# Fitting a minibinder to a STAS domain

Let's begin with an isoleucine. It sits on a helix of our target, a STAS domain-containing protein from Micromonosporaceae, and our 94-residue starting minibinder gathers side chains around it.

Here is the target: MSAVQVEVTGELDLATAPALLEQVRTTLAGRPDAIVLDLTGVTFCDSSGINALVDAHTLAGAGGTTLRVTNPQRITRRALEITGVLPLLTGA

And here is the starting binder: SRLEALAAALGGLLARRFPGPSPLSAAERRALIRDIRRDFPELVERFPEFFRRFFEFVEETDDPADIRAVWLFIGSLRVARLAERLERRRRRRQ

That isoleucine is the target's I82. Binder helices 4 and 5 meet it and its neighbours, while helix 6 runs past the target's T83 and V85. Every structure and every change in binding here is a computed prediction, unconfirmed by measurement. Each round makes substitutions in the binder, and we compare the result with the best design so far.

## 1. R53->L and L86->N

Binder R53, in helix 4, rests against target I82, and L86, in helix 6, against target V85. We make R53->L and L86->N. The predicted effect on the binder's hold? Much looser.

No reliable bound structure emerges. Losing arginine's reach or putting an amide against valine could each be costly, but we can't separate them. We keep the starting design.

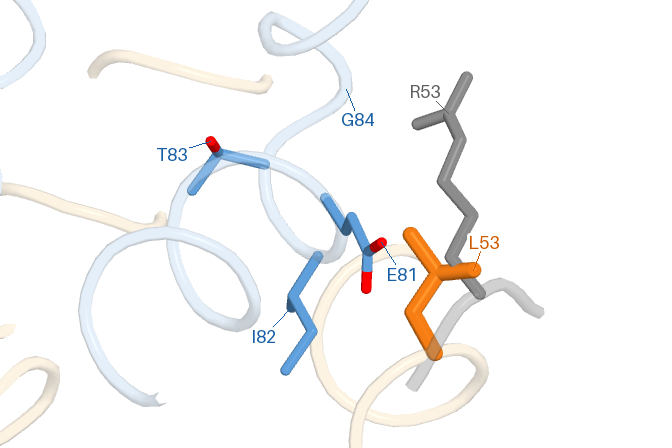
R53->L near target E81, I82, T83 and G84, with the old side chain gray, the new one orange and target residues blue. Dashes in these pictures mark polar contacts in a single prediction; a bond that most other predictions lack is treated as absent in the text.

## 2. F57->M and I74->M

Binder F57, in helix 4, lies on target R78 and I82, while I74, in helix 5, meets target A79 and I82. If F57->M and I74->M are tested together, they should come out behind the starting design.

The placement becomes uncertain, and we drop the pair. Methionine is hydrophobic too, but its flexible chain may define this surface less well than a ring or a branched side chain.

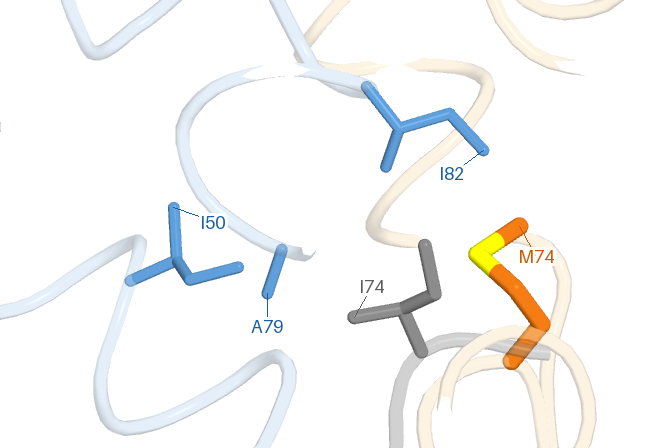
I74->M beside target I50, A79 and I82.

## 3. D63->W and A83->H

Binder D63, in a loop, only grazes target R74, and A83, in helix 6, sits against target T83. With D63->W and A83->H, the binder is predicted to end up binding far worse.

Again we have no trustworthy complex to inspect. Both new side chains are larger, so crowding is one possibility. Neither stays.

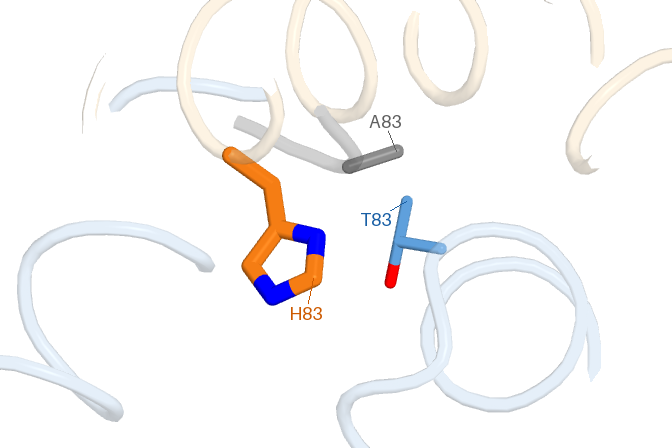
A83->H near target T83, with the variant laid onto the earlier design's pose.

## 4. A83->S and E87->D

Binder A83 touches target T83, while E87, further along helix 6, has no lasting target contact. We try A83->S and E87->D. Predicted affinity goes up sharply.

S83 still sits against target T83 and now hydrogen-bonds to its backbone; D87 stays clear. Elsewhere, binder E60 gains a salt bridge to target R78, and binder R90 a hydrogen bond to the backbone of target G84. A small hydroxyl plausibly suits this spot, though the gain belongs to the pair. This becomes the best design so far.

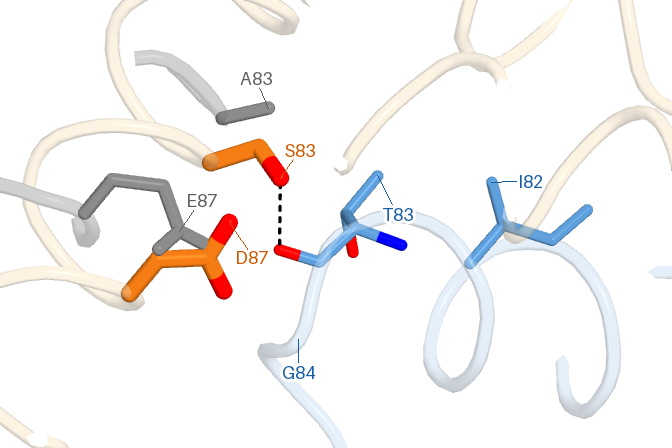
A83->S and E87->D, with target I82, T83 and G84.

## 5. F73->Q and S76->D

Binder F73, in helix 5, covers target F44, C45, I75, T76 and A79, and its backbone hydrogen-bonds to that of target S47. Binder S76, in the following loop, just brushes S47. The change is F73->Q with S76->D, and the modelled hold is tighter.

Q73 keeps target F44, C45, A79 and the backbone bond, while D76 touches and hydrogen-bonds to S47. Binder F50 gains target I82, and binder R78 leaves target N51. Polar groups may suit this edge of the site. We carry both substitutions forward.

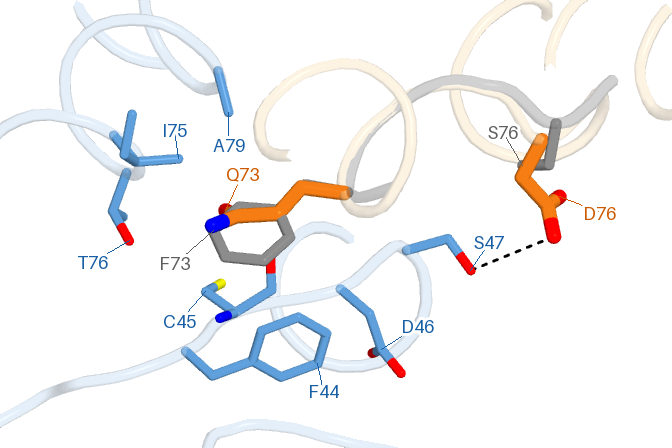
F73->Q and S76->D among target F44, C45, D46, S47, I75, T76 and A79.

## 6. D76->P

Binder D76 makes that hydrogen bond from the loop to target S47. Put D76->P to the test, and it is expected to trail the best design so far.

Proline has no lasting target contact, and binder V79 loses target I50. The ring offers no side-chain hydrogen bond and restricts the backbone, either of which could explain the cost. Aspartate stays.

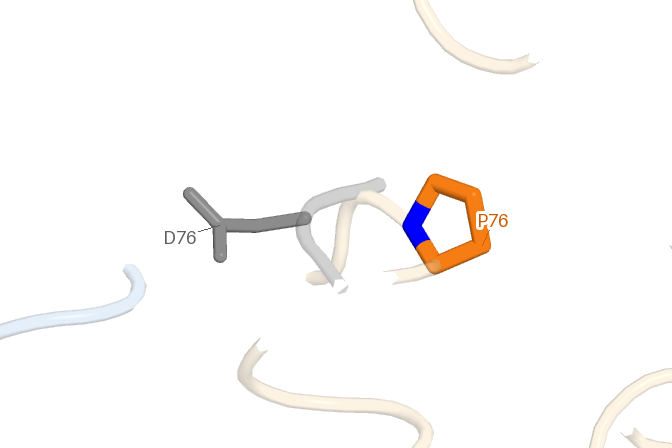
D76->P, with the old binder laid onto the new pose and no target residue close enough to draw.

## 7. F57->G and R89->W

Binder F57 lies across target R78 and I82, while R89, in helix 6, skims target L88. As for F57->G with R89->W, the computed binding ends up far worse.

Glycine scarcely reaches target R78, and tryptophan finds no steady partner. The binder also loses E60's salt bridge and L82's contact with target N51. Removing the ring probably leaves a gap and loosens the helix, though tryptophan may contribute. We discard both.

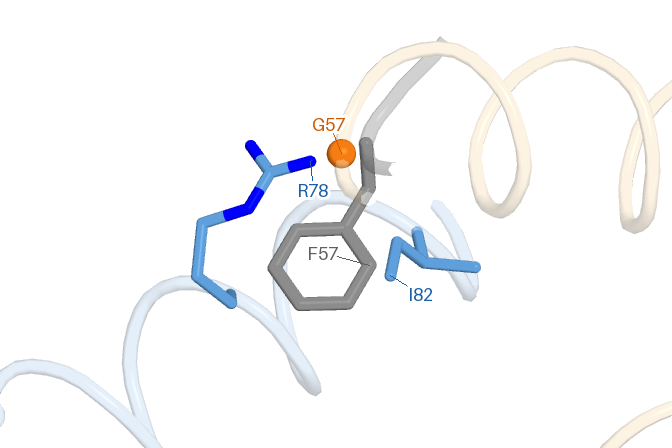
F57->G opposite target R78 and I82.

## 8. R53->Y and D66->N

By now binder R53 both touches target I82 and hydrogen-bonds to its backbone. Binder D66, in helix 5, forms a salt bridge with target R74 and touches I75. With R53->Y and D66->N, predicted affinity drops steeply.

No dependable arrangement appears. Tyrosine may not reproduce arginine's geometry, and asparagine lacks aspartate's charge, so either could matter. We keep neither.

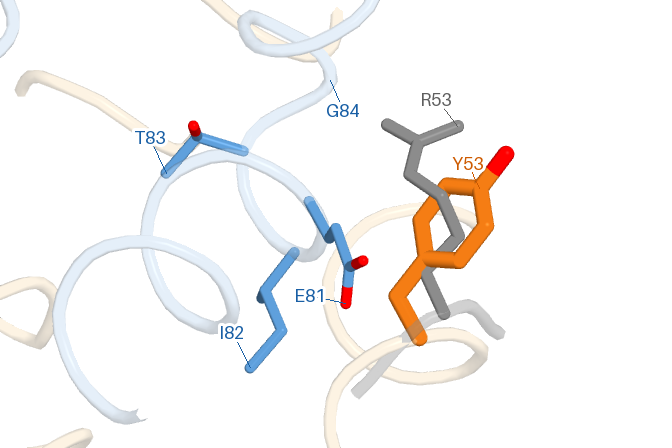
R53->Y near target E81, I82, T83 and G84.

## 9. R89->N

Binder R89 makes only glancing contact with target L88. We change it alone, R89->N, and the predicted hold is neither tighter nor looser.

Asparagine has no persistent target contact, and binder F50 slips off target I82. Neither lost contact seems to carry much weight. With nothing gained, we retain arginine.

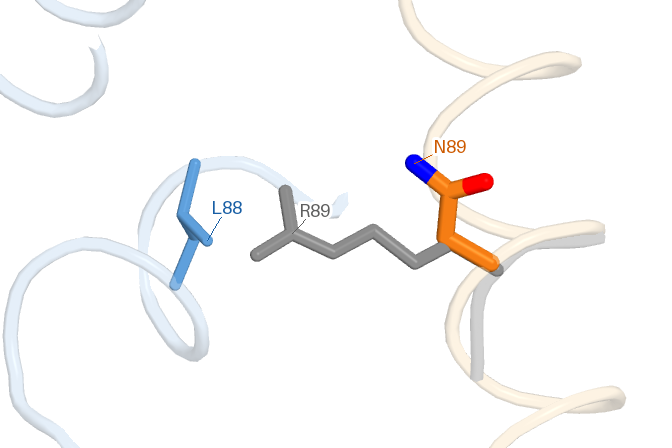
R89->N near target L88.

## 10. D76->N and L86->D

Binder D76 hydrogen-bonds to target S47, and L86 now lies against target V85 and L88. Tested together, D76->N and L86->D should finish far behind the best design so far.

Neither new residue holds a target contact. The binder also loses Q73's contact with target A79, L82's with target V54, and R90's bond to target G84. A carboxylate likely suits the hydrophobic patch poorly, and the amide may be a weaker partner for serine. We set both aside.

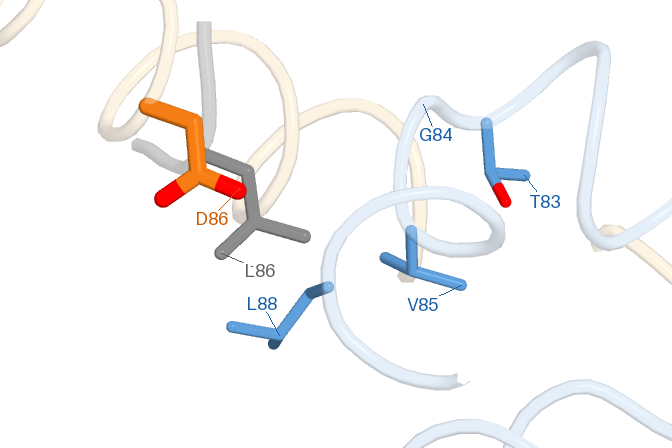
L86->D beside target T83, G84, V85 and L88.

## 11. R53->K and D76->Y

Binder R53 hydrogen-bonds to the backbone of target I82, and D76 to target S47. With R53->K and D76->Y, we expect the binder to end up binding much worse.

The complex can't be placed with confidence. Lysine keeps the charge but lacks arginine's broad hydrogen-bonding head, and tyrosine is bulky for this loop. We can't say which matters more, and neither goes forward.

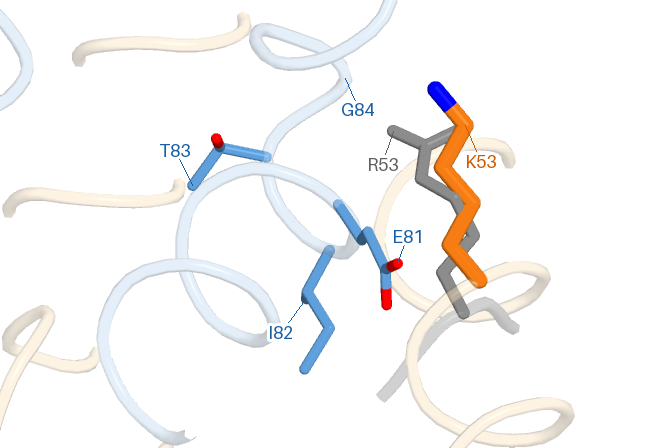
R53->K near target E81, I82, T83 and G84.

## 12. F50->S and S83->H

Binder F50, in helix 4, touches target I82, and S83 hydrogen-bonds to the backbone of target T83. Predicted affinity for the F50->S and S83->H variant goes down a long way.

S50 finds a hydrogen bond to the backbone of target I82, but H83 trades target T83 for V85. Binder L86 loses V85, R90 loses its bond to target G84, and D76 sits less closely on target S47. As in round 3, histidine may be too large here, although it is never tested alone. We leave the pair behind.

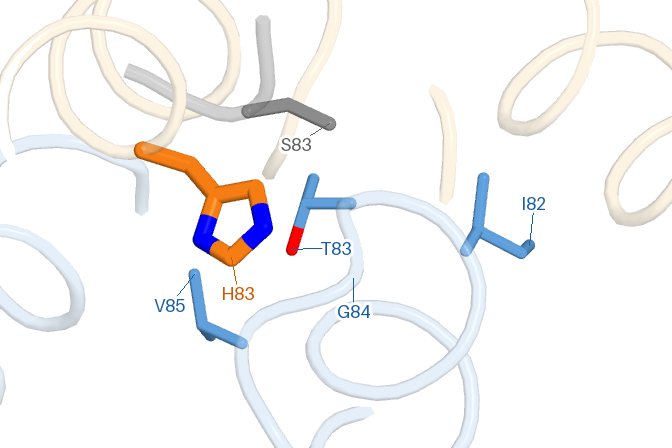
S83->H among target I82, T83, G84 and V85.

## 13. Q73->L

Binder Q73 touches target F44, C45 and A79, with a backbone bond to S47. The substitution is Q73->L, and the modelled grip is looser.

Leucine meets target C45, I75 and A79, but loses F44 and the backbone bond. Binder E60's salt bridge goes too, as do binder V79's contact with target I50 and binder L82's with target N51. A branched, nonpolar side chain seems to seat the binder less well. Glutamine stays.

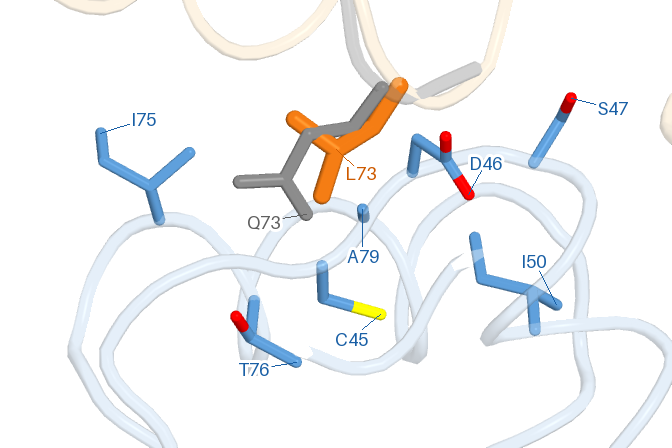
Q73->L among target C45, D46, S47, I50, I75, T76 and A79.

## 14. L86->F

Binder L86 nestles against target V85 and L88. If we test L86->F, it should come out behind the best design so far.

Phenylalanine keeps both partners and adds target V54. Binder Q73 gains a bond to the backbone of target C45, and binder L82 reaches target V85. But Q73 loses target A79, L82 loses target N51, and D76 sits less closely on target S47. Perhaps the larger ring shifts the whole binder. We keep leucine.

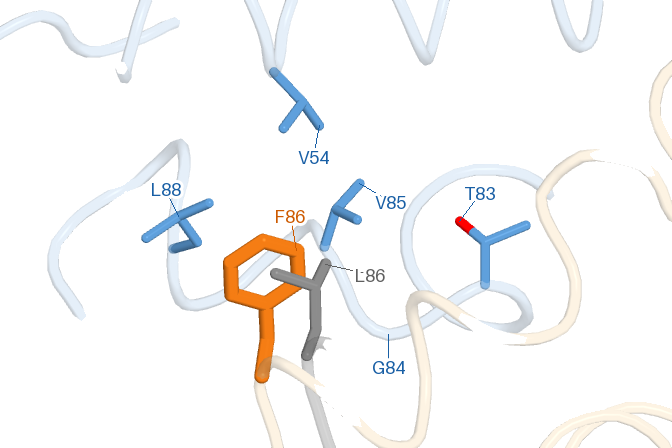
L86->F among target V54, T83, G84, V85 and L88.

## 15. E60->D and Q73->F

Binder E60, in helix 4, pairs with target R78, while Q73 meets target F44, C45 and A79. As for E60->D with Q73->F, predicted binding ends up far worse.

Yet D60 keeps the salt bridge, and F73 keeps the backbone bond to target S47 while covering C45, D46, I75, T76 and A79. Target F44 drops out, and binder V79 loses target I50. These contacts don't explain so large a fall, and we take neither substitution.

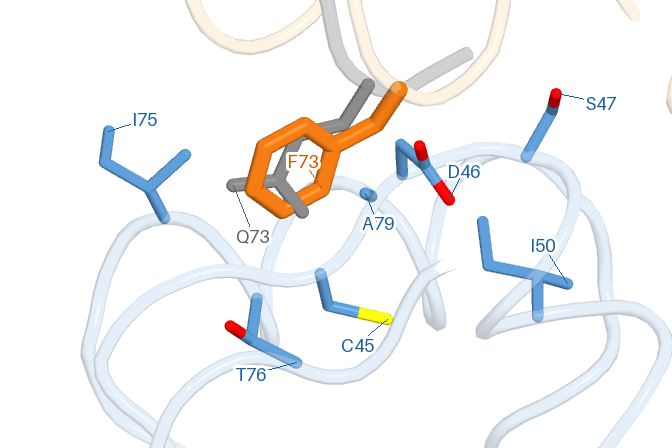
Q73->F among target C45, D46, S47, I50, I75, T76 and A79.

## 16. F57->W and D66->L

Binder F57 covers target R78 and I82, and D66 pairs with target R74 while touching I75. For F57->W with D66->L, predicted affinity falls heavily.

Tryptophan keeps the same partners, and leucine keeps target I75, but the salt bridges from binder positions 66 and 60 both vanish. Binder Q73 loses target A79, while F50 gains target T83. Leaving the target's arginines unpaired may be costly, and so may the bigger ring. Both substitutions are dropped.

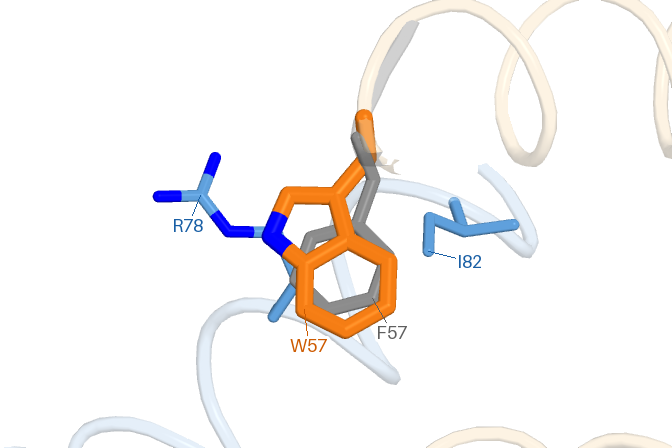
F57->W against target R78 and I82.

## 17. Q73->R

Binder Q73 sits against target F44, C45 and A79, its backbone bonded to S47. Now we make Q73->R. The predicted effect is a tighter hold.

Arginine keeps target F44, C45 and the backbone bond, exchanging A79 for D46 and I75. Its long stem can lie on hydrophobic surface, and its charge may favor the nearby D46, though no salt bridge appears. Glutamine, leucine and phenylalanine fit the same reading: a flexible chain with a polar tip seems preferred. This is our new best design so far.

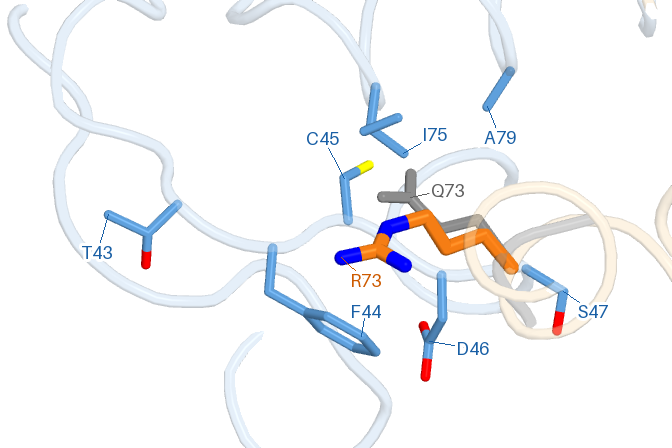
Q73->R among target T43, F44, C45, D46, S47, I75 and A79.

## 18. V79->A and S83->A

In helix 6, binder V79 touches target S47, I50 and T83, and S83 hydrogen-bonds to the backbone of T83. Tested together, V79->A and S83->A should come out level with the best design so far.

Binder A79 only brushes target S47 and T83, A83 touches T83 without the hydrogen bond, and D76 sits less closely on S47. The contacts don't explain this tolerance, and it warns us against crediting round 4 to serine's bond alone. We keep valine and serine.

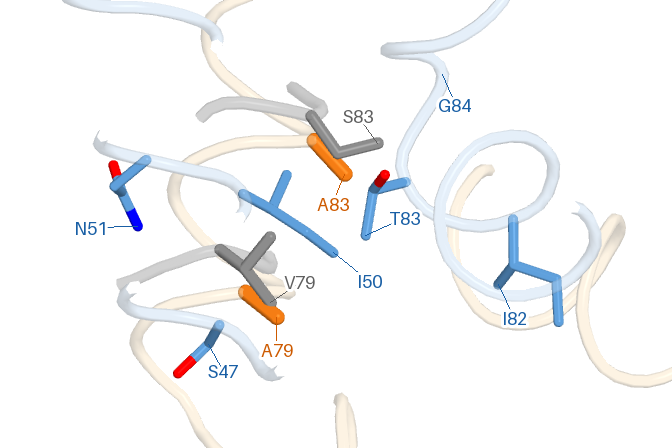
V79->A and S83->A near target S47, I50, N51, I82, T83 and G84.

## 19. E60->Q

Binder E60 forms a salt bridge with target R78. With E60->Q, the binder is predicted to bind about as well as before.

Glutamine hydrogen-bonds to the same arginine, so a neutral partner of similar length appears sufficient. Glutamate stays in place.

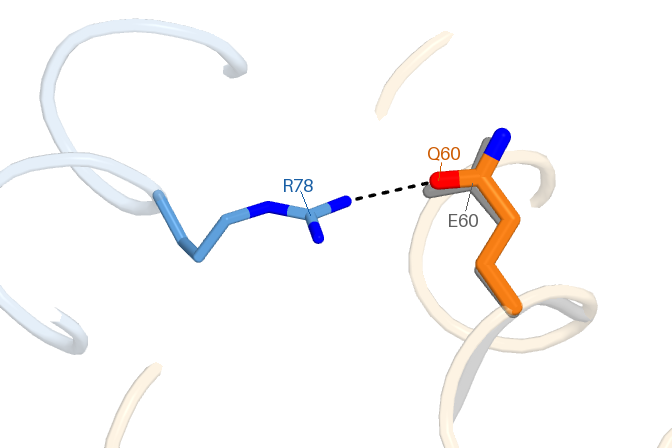
E60->Q beside target R78.

## What this target wants

The best design overall comes from round 17 and carries F73->R, S76->D, A83->S and E87->D. It has a confidently modelled interface and is predicted to bind far better than the start.

Here is its sequence: SRLEALAAALGGLLARRFPGPSPLSAAERRALIRDIRRDFPELVERFPEFFRRFFEFVEETDDPADIRAVWLRIGDLRVARLSERLDRRRRRRQ

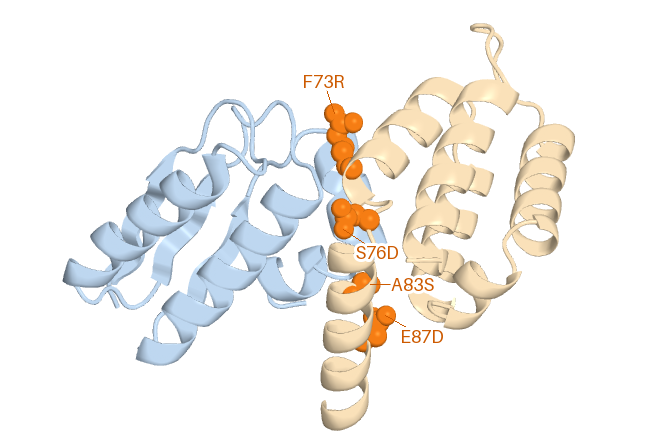
The whole final complex, with the target pale blue, the binder pale orange and side chains that differ from the start as orange spheres.

The predictions favor surrounding target I82 with binder F54, F57 and I74, with R53 reaching its backbone. They favor an acid at binder 66 for target R74, and glutamate or glutamine at 60 for target R78. Much of this rests on modelled contacts and paired substitutions, so individual contributions remain uncertain.

Single substitutions speak more directly. Along target F44 to S47, the predictions favor a long, polar-tipped side chain at binder 73, with arginine the best of those tried, and aspartate over proline at 76. Against target V85 and L88, they favor leucine over phenylalanine at binder 86. Paired substitutions suggest keeping binder 83 small, as serine or alanine.

On these predictions, we should avoid bulk at 83, polar groups at 86, purely hydrophobic side chains at 73, and giving up R53, F57 or the charge at 66.